Side-chain swaps in a minibinder against a YchJ-like protein

The surface covered by the binder was largely aromatic and aliphatic, formed by helices, strands and loops, with polar side chains scattered among the nonpolar ones. It belonged to the YchJ-like middle NTF2-like domain-containing protein of Syntrophotalea acetylenica, and the binder was a helical miniprotein of 76 residues.

Target sequence: MADNSGKNAHMLQEAAQLVLNRCEAFRRNDFRFIFSTYHKDAPFLQAFATCEEYLQYARQHLQGAFRILSCRVIGMRSVAGDEAQVLFCLEVACSGVVQSTVELACIRRVGEKLHYHSGAKRNLSEFSGRVENITFEDFLDSDSLLFF

Starting binder sequence: MNFMKELRGLSWKEKRVLYEKFEKELEKLEKKLKKLKKAFKEAGGKDEKIKEEIKEVAKEIKEVAKEFMDIVWEFF

Predicted structure:
């Protein structure tokens, strides 16, 4: 039997890295990377059916509209052999205002690579205590069951 | 009601419309602020009516920016 704990740890590290890579891609306006890393069944693709449609929209509406200040992974867990969840905090600035959001991202394997499927988002202000201590259970409190 | 929770009940078309609405509102307010700051400077930095209007517009920008940033997550 293969070492499942080693495979899961590798998948979780790769999932966290995907989140960080997507945040960095957005910071450098690499919208093609953002689009290409979506899972083919992602709800996002209902908004932007083609990469060129997304690039046109992003250049017109997203580029320069705000600035990502930081992206911090809080936790990772395996949901199934082909799905990981990543809990992370994103700090964004717009027009002199800074706001932070905690996201529970669902990331799925396609072949040898992981793709971003979807995420539920909550304002950091909904949580008490230190951000690094937020758990999946804290996030999934009854009022936060938003994408089931 | 949490604004981010309300966003999840919208179709993608509705989310794009709302995003563009806040984008336009923020642009309008920022243009107004720039115009007020120019007028304040031309008045020698001493017109209290203009100073107060700058404060009110800056406050309004902060409120709109918070809602705008809540929506932006839907697009990456």
């Amino acid at each position: 039997m293969a070492d499942n704990s080693g495979k899961n740890a590798h998948m979780l590290q790769e999932a966290a890295q995907l989140v960080l890579n997507r945040c960095e891609a957005f910071r450098r306006n690499d919208f093609r990377f953002i689009f290409s890393t979506y899972h083919k069944d992602a709800p996002f693709l209902q908004a932007f059916a083609t990469c060129e449609e997304y690039l046109q929209y992003a250049r017109q509406h997203l580029q320069g509209a705000f600035r990502i200040l930081s992206c911090r992974v809080i936790g990772m867990r395996s949901v199934a052999g082909d799905e990981a969840q990543v809990l992370f905090c994103l700090e964004v600035a717009c027009s002199g205002v800074v706001q932070s959001t905690v996201e529970l991202a669902c990331i799925r394997r396609v072949g040898e690579k992981l793709h971003y499927h979807s995420g539920a988002k909550r304002n950091l202000s909904e949580f008490s205590g230190r951000v690094e201590n937020i758990t999946f259970e804290d996030f999934l409190d009854s009022d936060s069951l938003l994408f089931f | 009601m949490n604004f981010m929770k309300e966003l999840r009940g919208l179709s993608w078309k509705e989310k794009r419309v709302l995003y563009e609405k806040f984008e336009k509102e923020l642009e309008k307010l920022e243009k107004k602020l720039k115009k007020l700051k120019k007028a304040f400077k031309e008045a020698g930095g001493k017109d209290e009516k203009i100073k107060e209007e700058i404060k009110e517009v800056a406050k309004e920008i902060k409120e709109v920016a918070k809602e705008f940033m809540d929506i932006v997550w839907e697009f990456f």

The binder's first helix lay near target K121 and L146, and its second ran along target residues between P43 and L62. Its third helix and C-terminus covered target F66 and the stretch from L90 to T101. All structures and outcomes described here were computed from models of the interface, not measured. Each design was made from the best one so far, called the incumbent, and compared with it. Swaps always refer to binder residues.

The first design carried R8S, in the first helix, where the arginine had rested against target L146. Predicted affinity remained at the incumbent's level, and the swap was not kept. The serine only grazed target L146 and F147, which suggested that the long side chain had contributed little there.

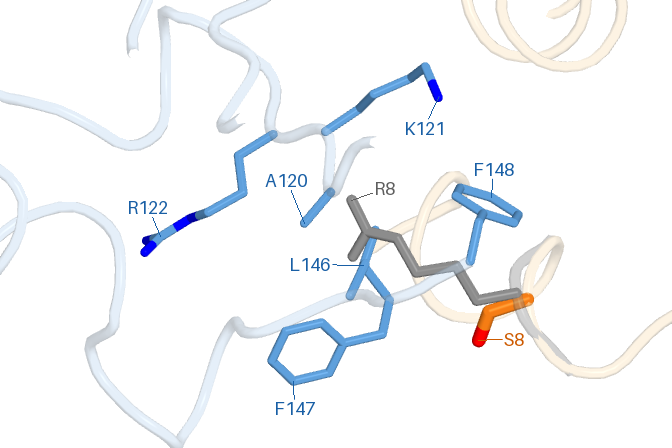
R8S is shown with target K121, L146 and F147, with the old side chain in gray, the new one in orange and target residues in blue. Only one of the repeated predictions is pictured each time, with dashes for its possible hydrogen bonds; the discussion ignores those that don't recur across predictions.

N2K replaced an asparagine in the N-terminal loop that had hydrogen-bonded to target E126. Once it was introduced, the modelled interaction persisted essentially unaltered, and the incumbent stayed. The lysine found no stable partner despite its complementary charge, and binder R8 lost its contact with target L146. Neither lost contact appeared to matter much.

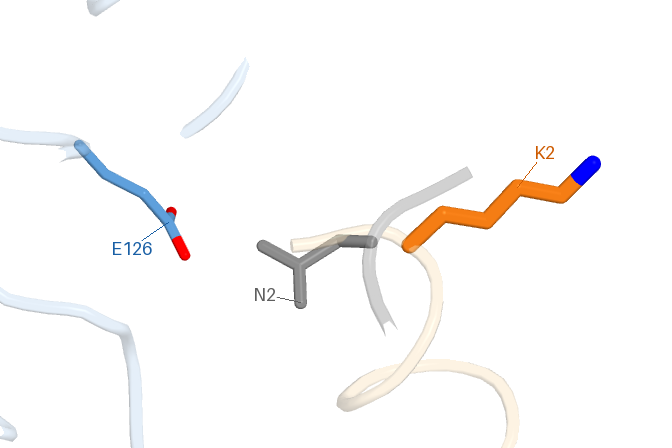
The N2K swap is shown beside target E126.

E30F put an aromatic ring in the second helix, where the glutamate had hydrogen-bonded to target S95. The result was a worse predicted binder, which was set aside. No reliable bound arrangement emerged, so new contacts could not be read. A bulky nonpolar group may have been a poor match for the serine's polar surroundings.

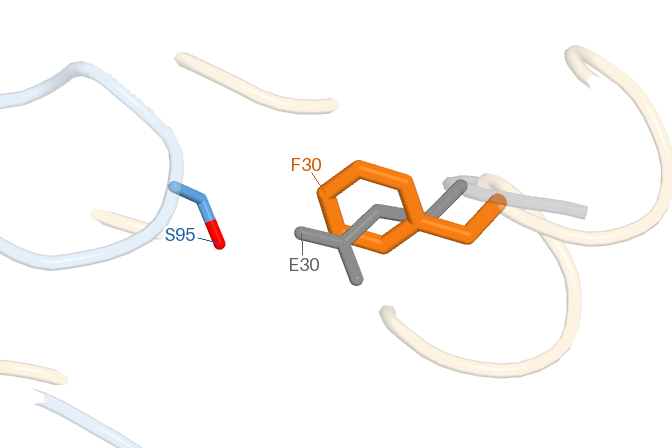
The E30F swap is shown beside target S95.

E23Q removed the charge from a second-helix glutamate that lay against target H61 and hydrogen-bonded to it. Computed affinity was retained, and the starting design remained the incumbent. The glutamine preserved these contacts and added a hydrogen bond to the histidine's backbone. An amide can donate as well as accept such bonds, but this brought no evident benefit.

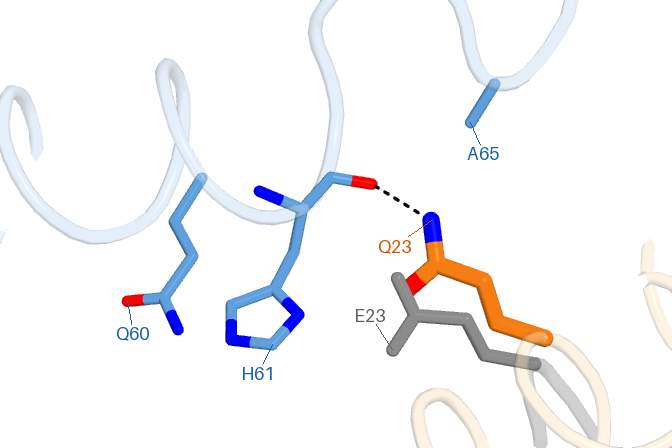
E23Q is shown with target Q60, H61 and A65.

F68Y added a hydroxyl to a third-helix ring that sat against target A65 and C94. With this swap the predicted interaction strengthened, and the design became the incumbent. The tyrosine touched the same residues, while binder R8 lost its contact with target L146. The contacts did not explain the gain, although a more polar ring might have suited a partly exposed position.

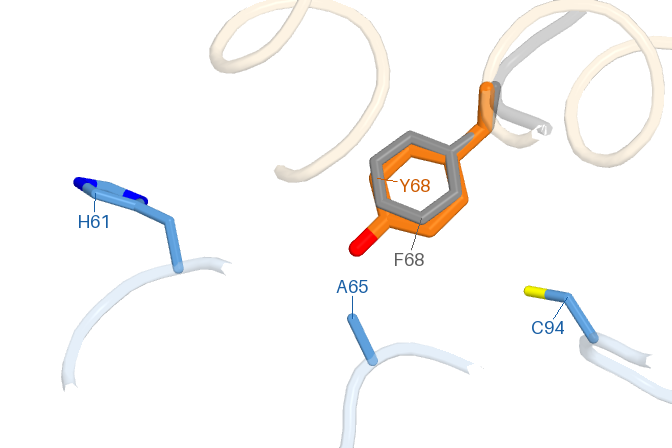
F68Y is shown with target H61, A65 and C94.

On the F68Y background, R16L replaced a second-helix arginine that lay across target F48 and Y57 and formed a salt bridge with target E53. There was no appreciable change in predicted binding, so the arginine stayed. The leucine touched only Y57, and binder F76 lost contact with target I34. The salt bridge seemed dispensable when a nonpolar side chain took its place.

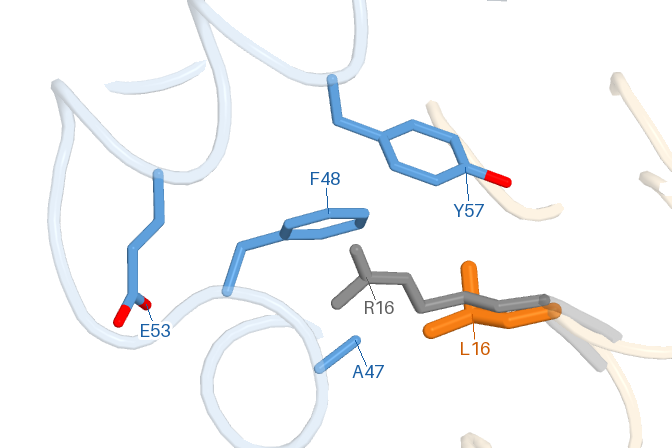
R16L is shown with target F48, E53 and Y57.

F75M altered the end of the third helix, where the phenylalanine nestled among target F48, Y57 and L62 and its backbone hydrogen-bonded to target Y54. Predicted affinity fell far below the incumbent's, and the swap was rejected. The methionine retained only Y57 and L62. Binder K66 also lost its backbone hydrogen bond to target Q99, and binder F76 its contact with target I34. A flexible thioether probably could not fill this aromatic pocket as a flat ring did.

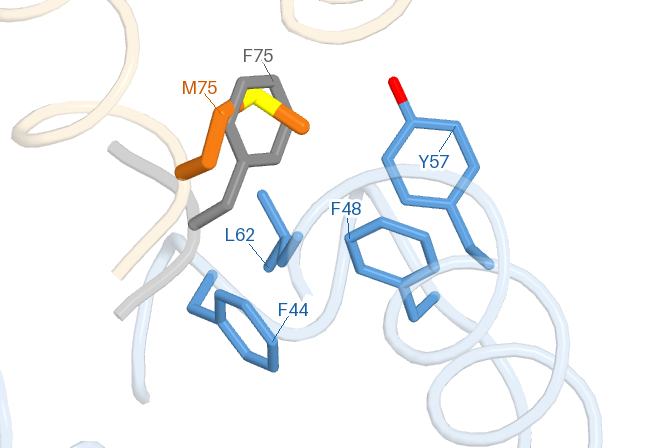
F75M is shown with target F44, F48, Y57 and L62.

V72Y enlarged a third-helix valine that touched target F66. Once it was in place, the modelled interaction weakened, and the valine was kept. The tyrosine reached target F26, L62, A65 and F66 and hydrogen-bonded to the backbone of L62. However, binder K66, M69 and F76 lost contacts with target Q99, A93 and I68, respectively. The larger ring may have gained its contacts by unseating the rest of the helix.

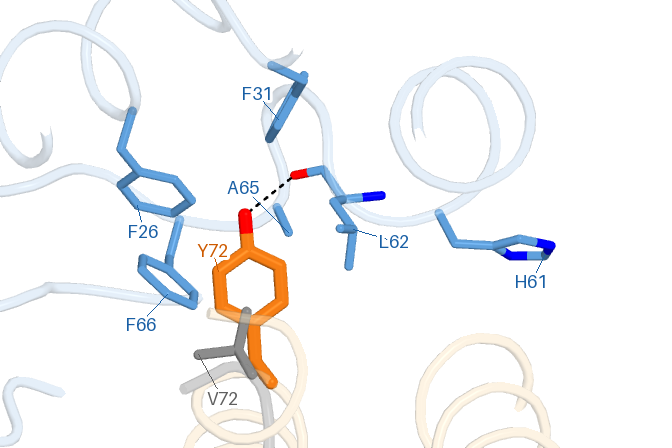
V72Y is shown with target F26, L62, A65 and F66.

E23Q was then made on the F68Y incumbent, whose glutamate still leaned on target H61 and hydrogen-bonded to it. This gave a worse binder in the prediction and was dropped. The glutamine bonded to the histidine's side chain and backbone but no longer lay against it, while binder R8 and W12 gained contacts with target L146 and F148, respectively. The lost packing might explain why a previously neutral swap now carried a cost.

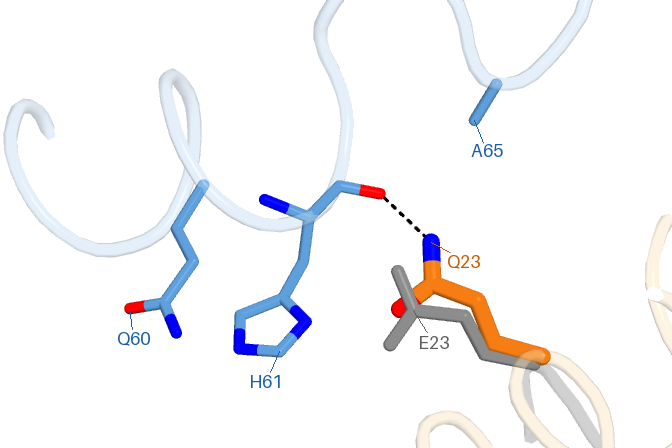
E23Q in the F68Y background is shown with target Q60, H61 and A65.

E74R reversed the charge of a third-helix glutamate that only brushed target F44 and K121. Computed affinity diminished sharply, and the incumbent stood. The binder could not be placed on the target with confidence. Repulsion from target K121 was a plausible cause, since charges act on each other without close contact.

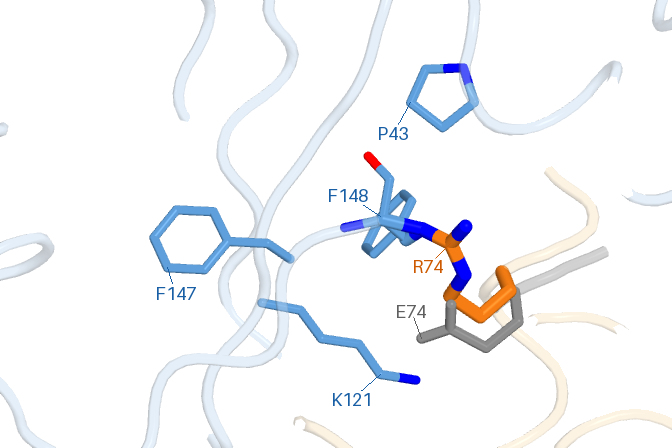
E74R is shown with target P43, K121, F147 and F148.

R16F exchanged the arginine that contacted target F48 and Y57 and paired with target E53. With its introduction the predicted interaction grew stronger, making F68Y+R16F the incumbent. The phenylalanine gave up the salt bridge and lay against target A47, F48 and Y57. Binder K66 gained packing with target Q99, and binder W73 a backbone hydrogen bond to target K121, although binder F76 lost target I34 and I68. A ring probably complemented this aromatic patch better than the charged side chain had.

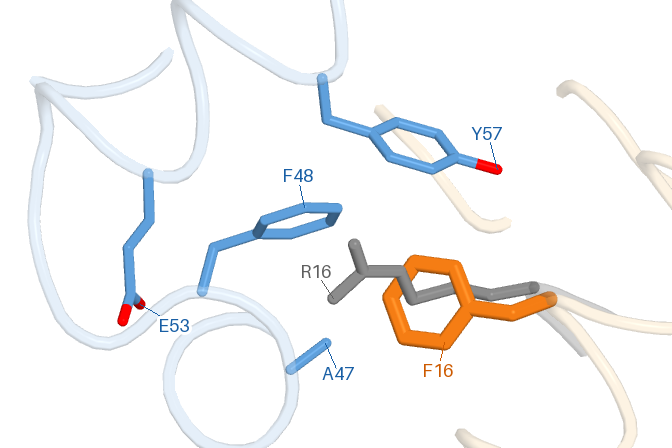
R16F is shown with target A47, F48, E53 and Y57.

E23P placed proline in the second helix, where the glutamate hydrogen-bonded to target H61. The prediction was a far worse binder, and the swap was discarded. The model gave no trustworthy arrangement of the complex. Proline lacks both a backbone amide hydrogen and a polar side chain, so it likely disturbed the helix as well as removing the bond to the histidine.

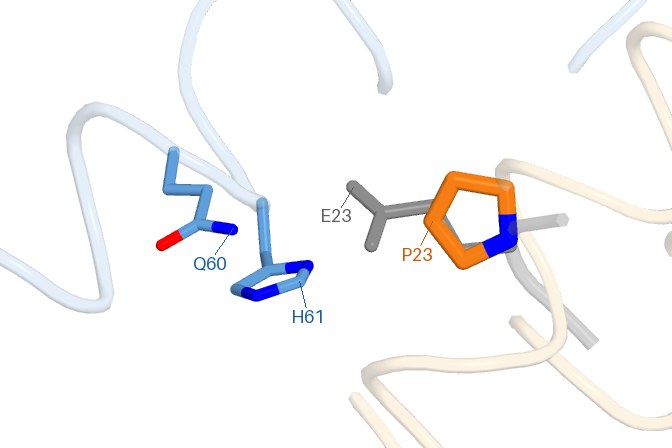
E23P is shown with target Q60 and H61.

W73Q replaced a third-helix tryptophan that covered target L90, V92, T101 and K121, hydrogen-bonding to T101 and, through its backbone, to K121. Predicted affinity improved, and F68Y+R16F+W73Q became the incumbent. The glutamine kept the bond to T101 and touched target F66, L90, T101 and K121. Binder E74 gained a salt bridge with target K121, binder V72 reached target A65, and binder W12 bonded to the backbone of target P43. Hydrogen bonds from binder E20 to target Y57 and from binder D70 to target N123 were lost. The slimmer side chain may have let its neighbours settle more favorably.

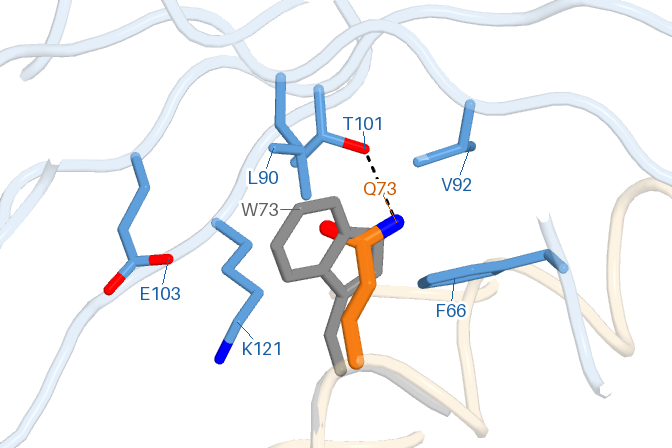
W73Q is shown with target F66, L90, V92, T101 and K121.

F75V shortened the residue that sat among target F48, Y57 and L62, with its backbone bonded to target Y54. Once it was introduced, the computed interaction weakened greatly, and the phenylalanine stayed. The valine lost all those contacts and merely skimmed target K121. Contacts along the second helix also shifted, with binder W12 leaving target Q46 and A47. As with methionine, removing the ring appeared to unsettle the interface beyond its own pocket.

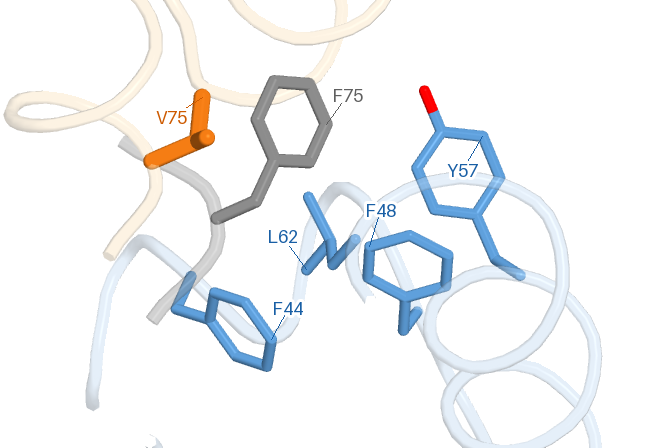
F75V is shown with target F44, F48, Y57 and L62.

E20H changed a second-helix glutamate that by then had no consistent contact with the target. Modelled binding was essentially unchanged, and the swap was not adopted. The histidine lay against target Y57 and hydrogen-bonded to it, while binder K66 lost its packing with target Q99. These changes may have cancelled, or both may have been minor.

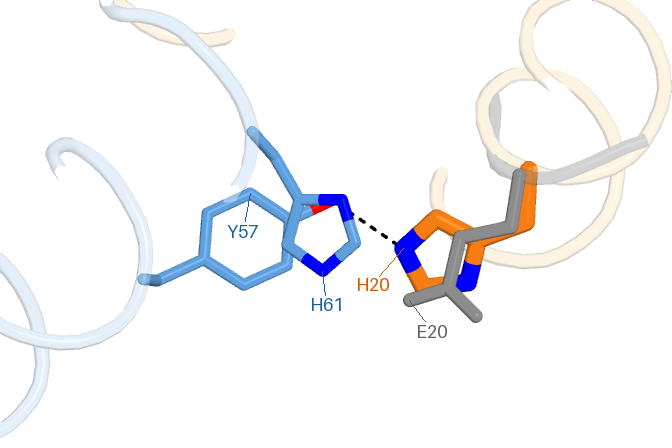
E20H is shown with target Y57 and H61.

M69Y replaced a third-helix methionine that contacted target F66, V92, A93, C94, V97 and Q99. Expected affinity dropped far below that of the incumbent, which was retained. The tyrosine lost A93 and V97, and hydrogen bonds from binder R8, W12 and K66 to the target disappeared, although the backbone of binder Q73 gained one to target K121. A rigid ring probably could not follow the strand surface as the pliable methionine had.

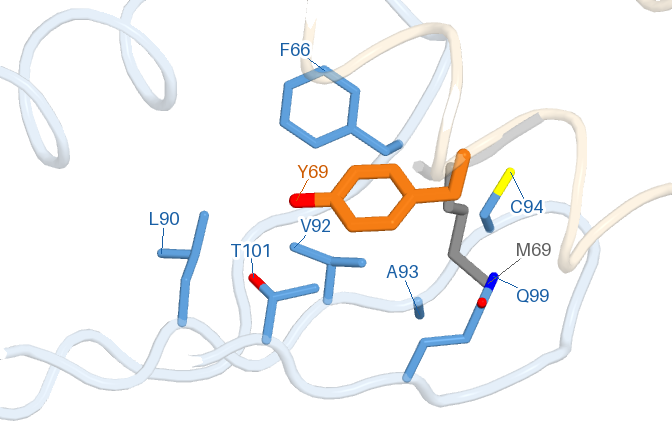
M69Y is shown with target F66, V92, A93, C94 and Q99.

D70N neutralized a third-helix aspartate that hydrogen-bonded to target Q99. With this swap the predicted interaction persisted much as before, and the aspartate stayed. The asparagine made the same bond, which suggested that the charge was unnecessary. Binder N2 and R8 lost their hydrogen bonds to target E126 and K121 without evident cost.

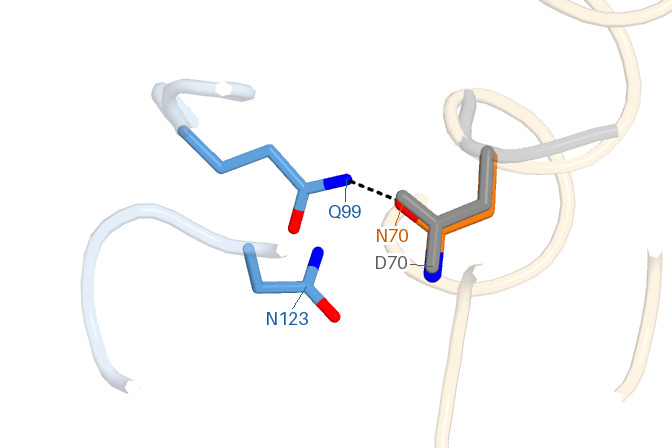
D70N is shown with target Q99 and N123.

F16L substituted an aliphatic side chain for the ring that lay against target A47, F48 and Y57. It brought no clear change in predicted binding, and the phenylalanine remained. The leucine again touched only Y57. Having scored about level with both arginine and phenylalanine, in different backgrounds, leucine may have lain between them, so nonpolar character could have mattered as much as the ring itself.

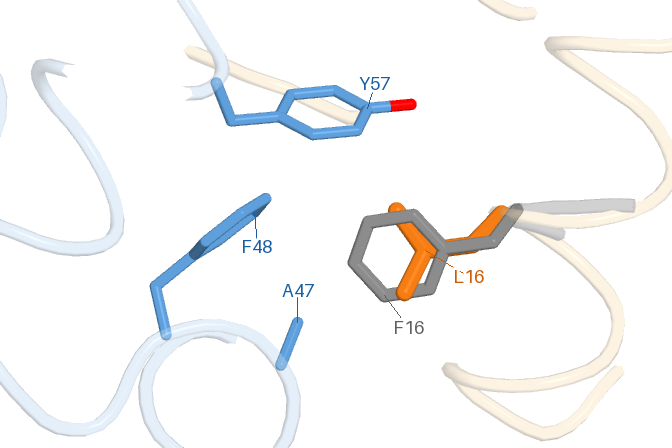
F16L is shown with target A47, F48 and Y57.

D70E lengthened the aspartate that was bonded to target Q99. Computed affinity held at about the incumbent's level, and the swap was not carried forward. The glutamate bonded to target N123 instead. Binder R8 and E23 gained packing with target F148 and H61, while binder K66 lost its packing with Q99. The position seemed to tolerate either polar partner.

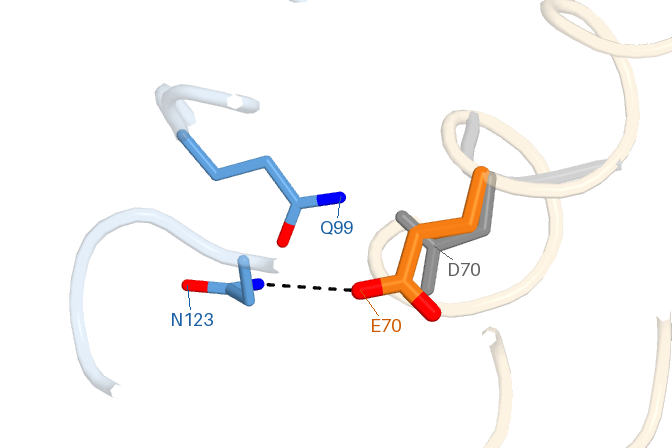
D70E is shown with target Q99 and N123.

The best design overall was F68Y+R16F+W73Q. It was predicted to bind far better than the starting design, and its interface was modelled with confidence.

Final binder sequence: MNFMKELRGLSWKEKFVLYEKFEKELEKLEKKLKKLKKAFKEAGGKDEKIKEEIKEVAKEIKEVAKEYMDIVQEFF

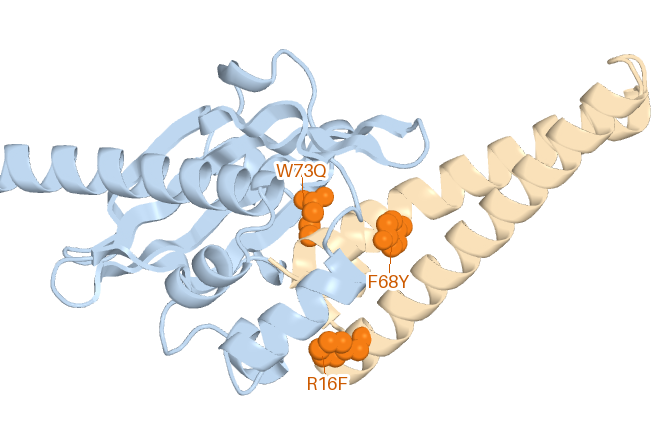
The whole final complex is shown with the target in pale blue, the binder in pale orange and the side chains that differ from the start as orange spheres.

Taken together, the predictions favored a binder whose third helix fitted the target closely. They favored phenylalanine at binder position 75, among target F48, Y57 and L62, flexible methionine at 69 against the target's strands, and compact valine at 72 beside target F66. Tyrosine was preferred to phenylalanine at binder position 68, and glutamine to tryptophan at 73, where it preserved the hydrogen bond to target T101. Glutamate suited binder position 74, near target K121. On the second helix, the predictions favored a nonpolar residue at 16, with phenylalanine best supported and leucine comparable, and glutamates at 23 and 30 facing target H61 and S95. Binder W12, Y19 and F76 also made extensive contacts but were never varied, whereas binder positions 2, 8, 20 and 70 tolerated the swaps tried.

The predictions disfavored removing the binder's ring at 75, placing tyrosine at 69 or 72, putting arginine at 74 or phenylalanine at 30, and replacing the glutamate at 23 with proline or, less consistently, glutamine. Additional contacts at a single position were no guarantee of better predicted binding, which appeared to depend more on side chains that fitted without displacing their neighbours.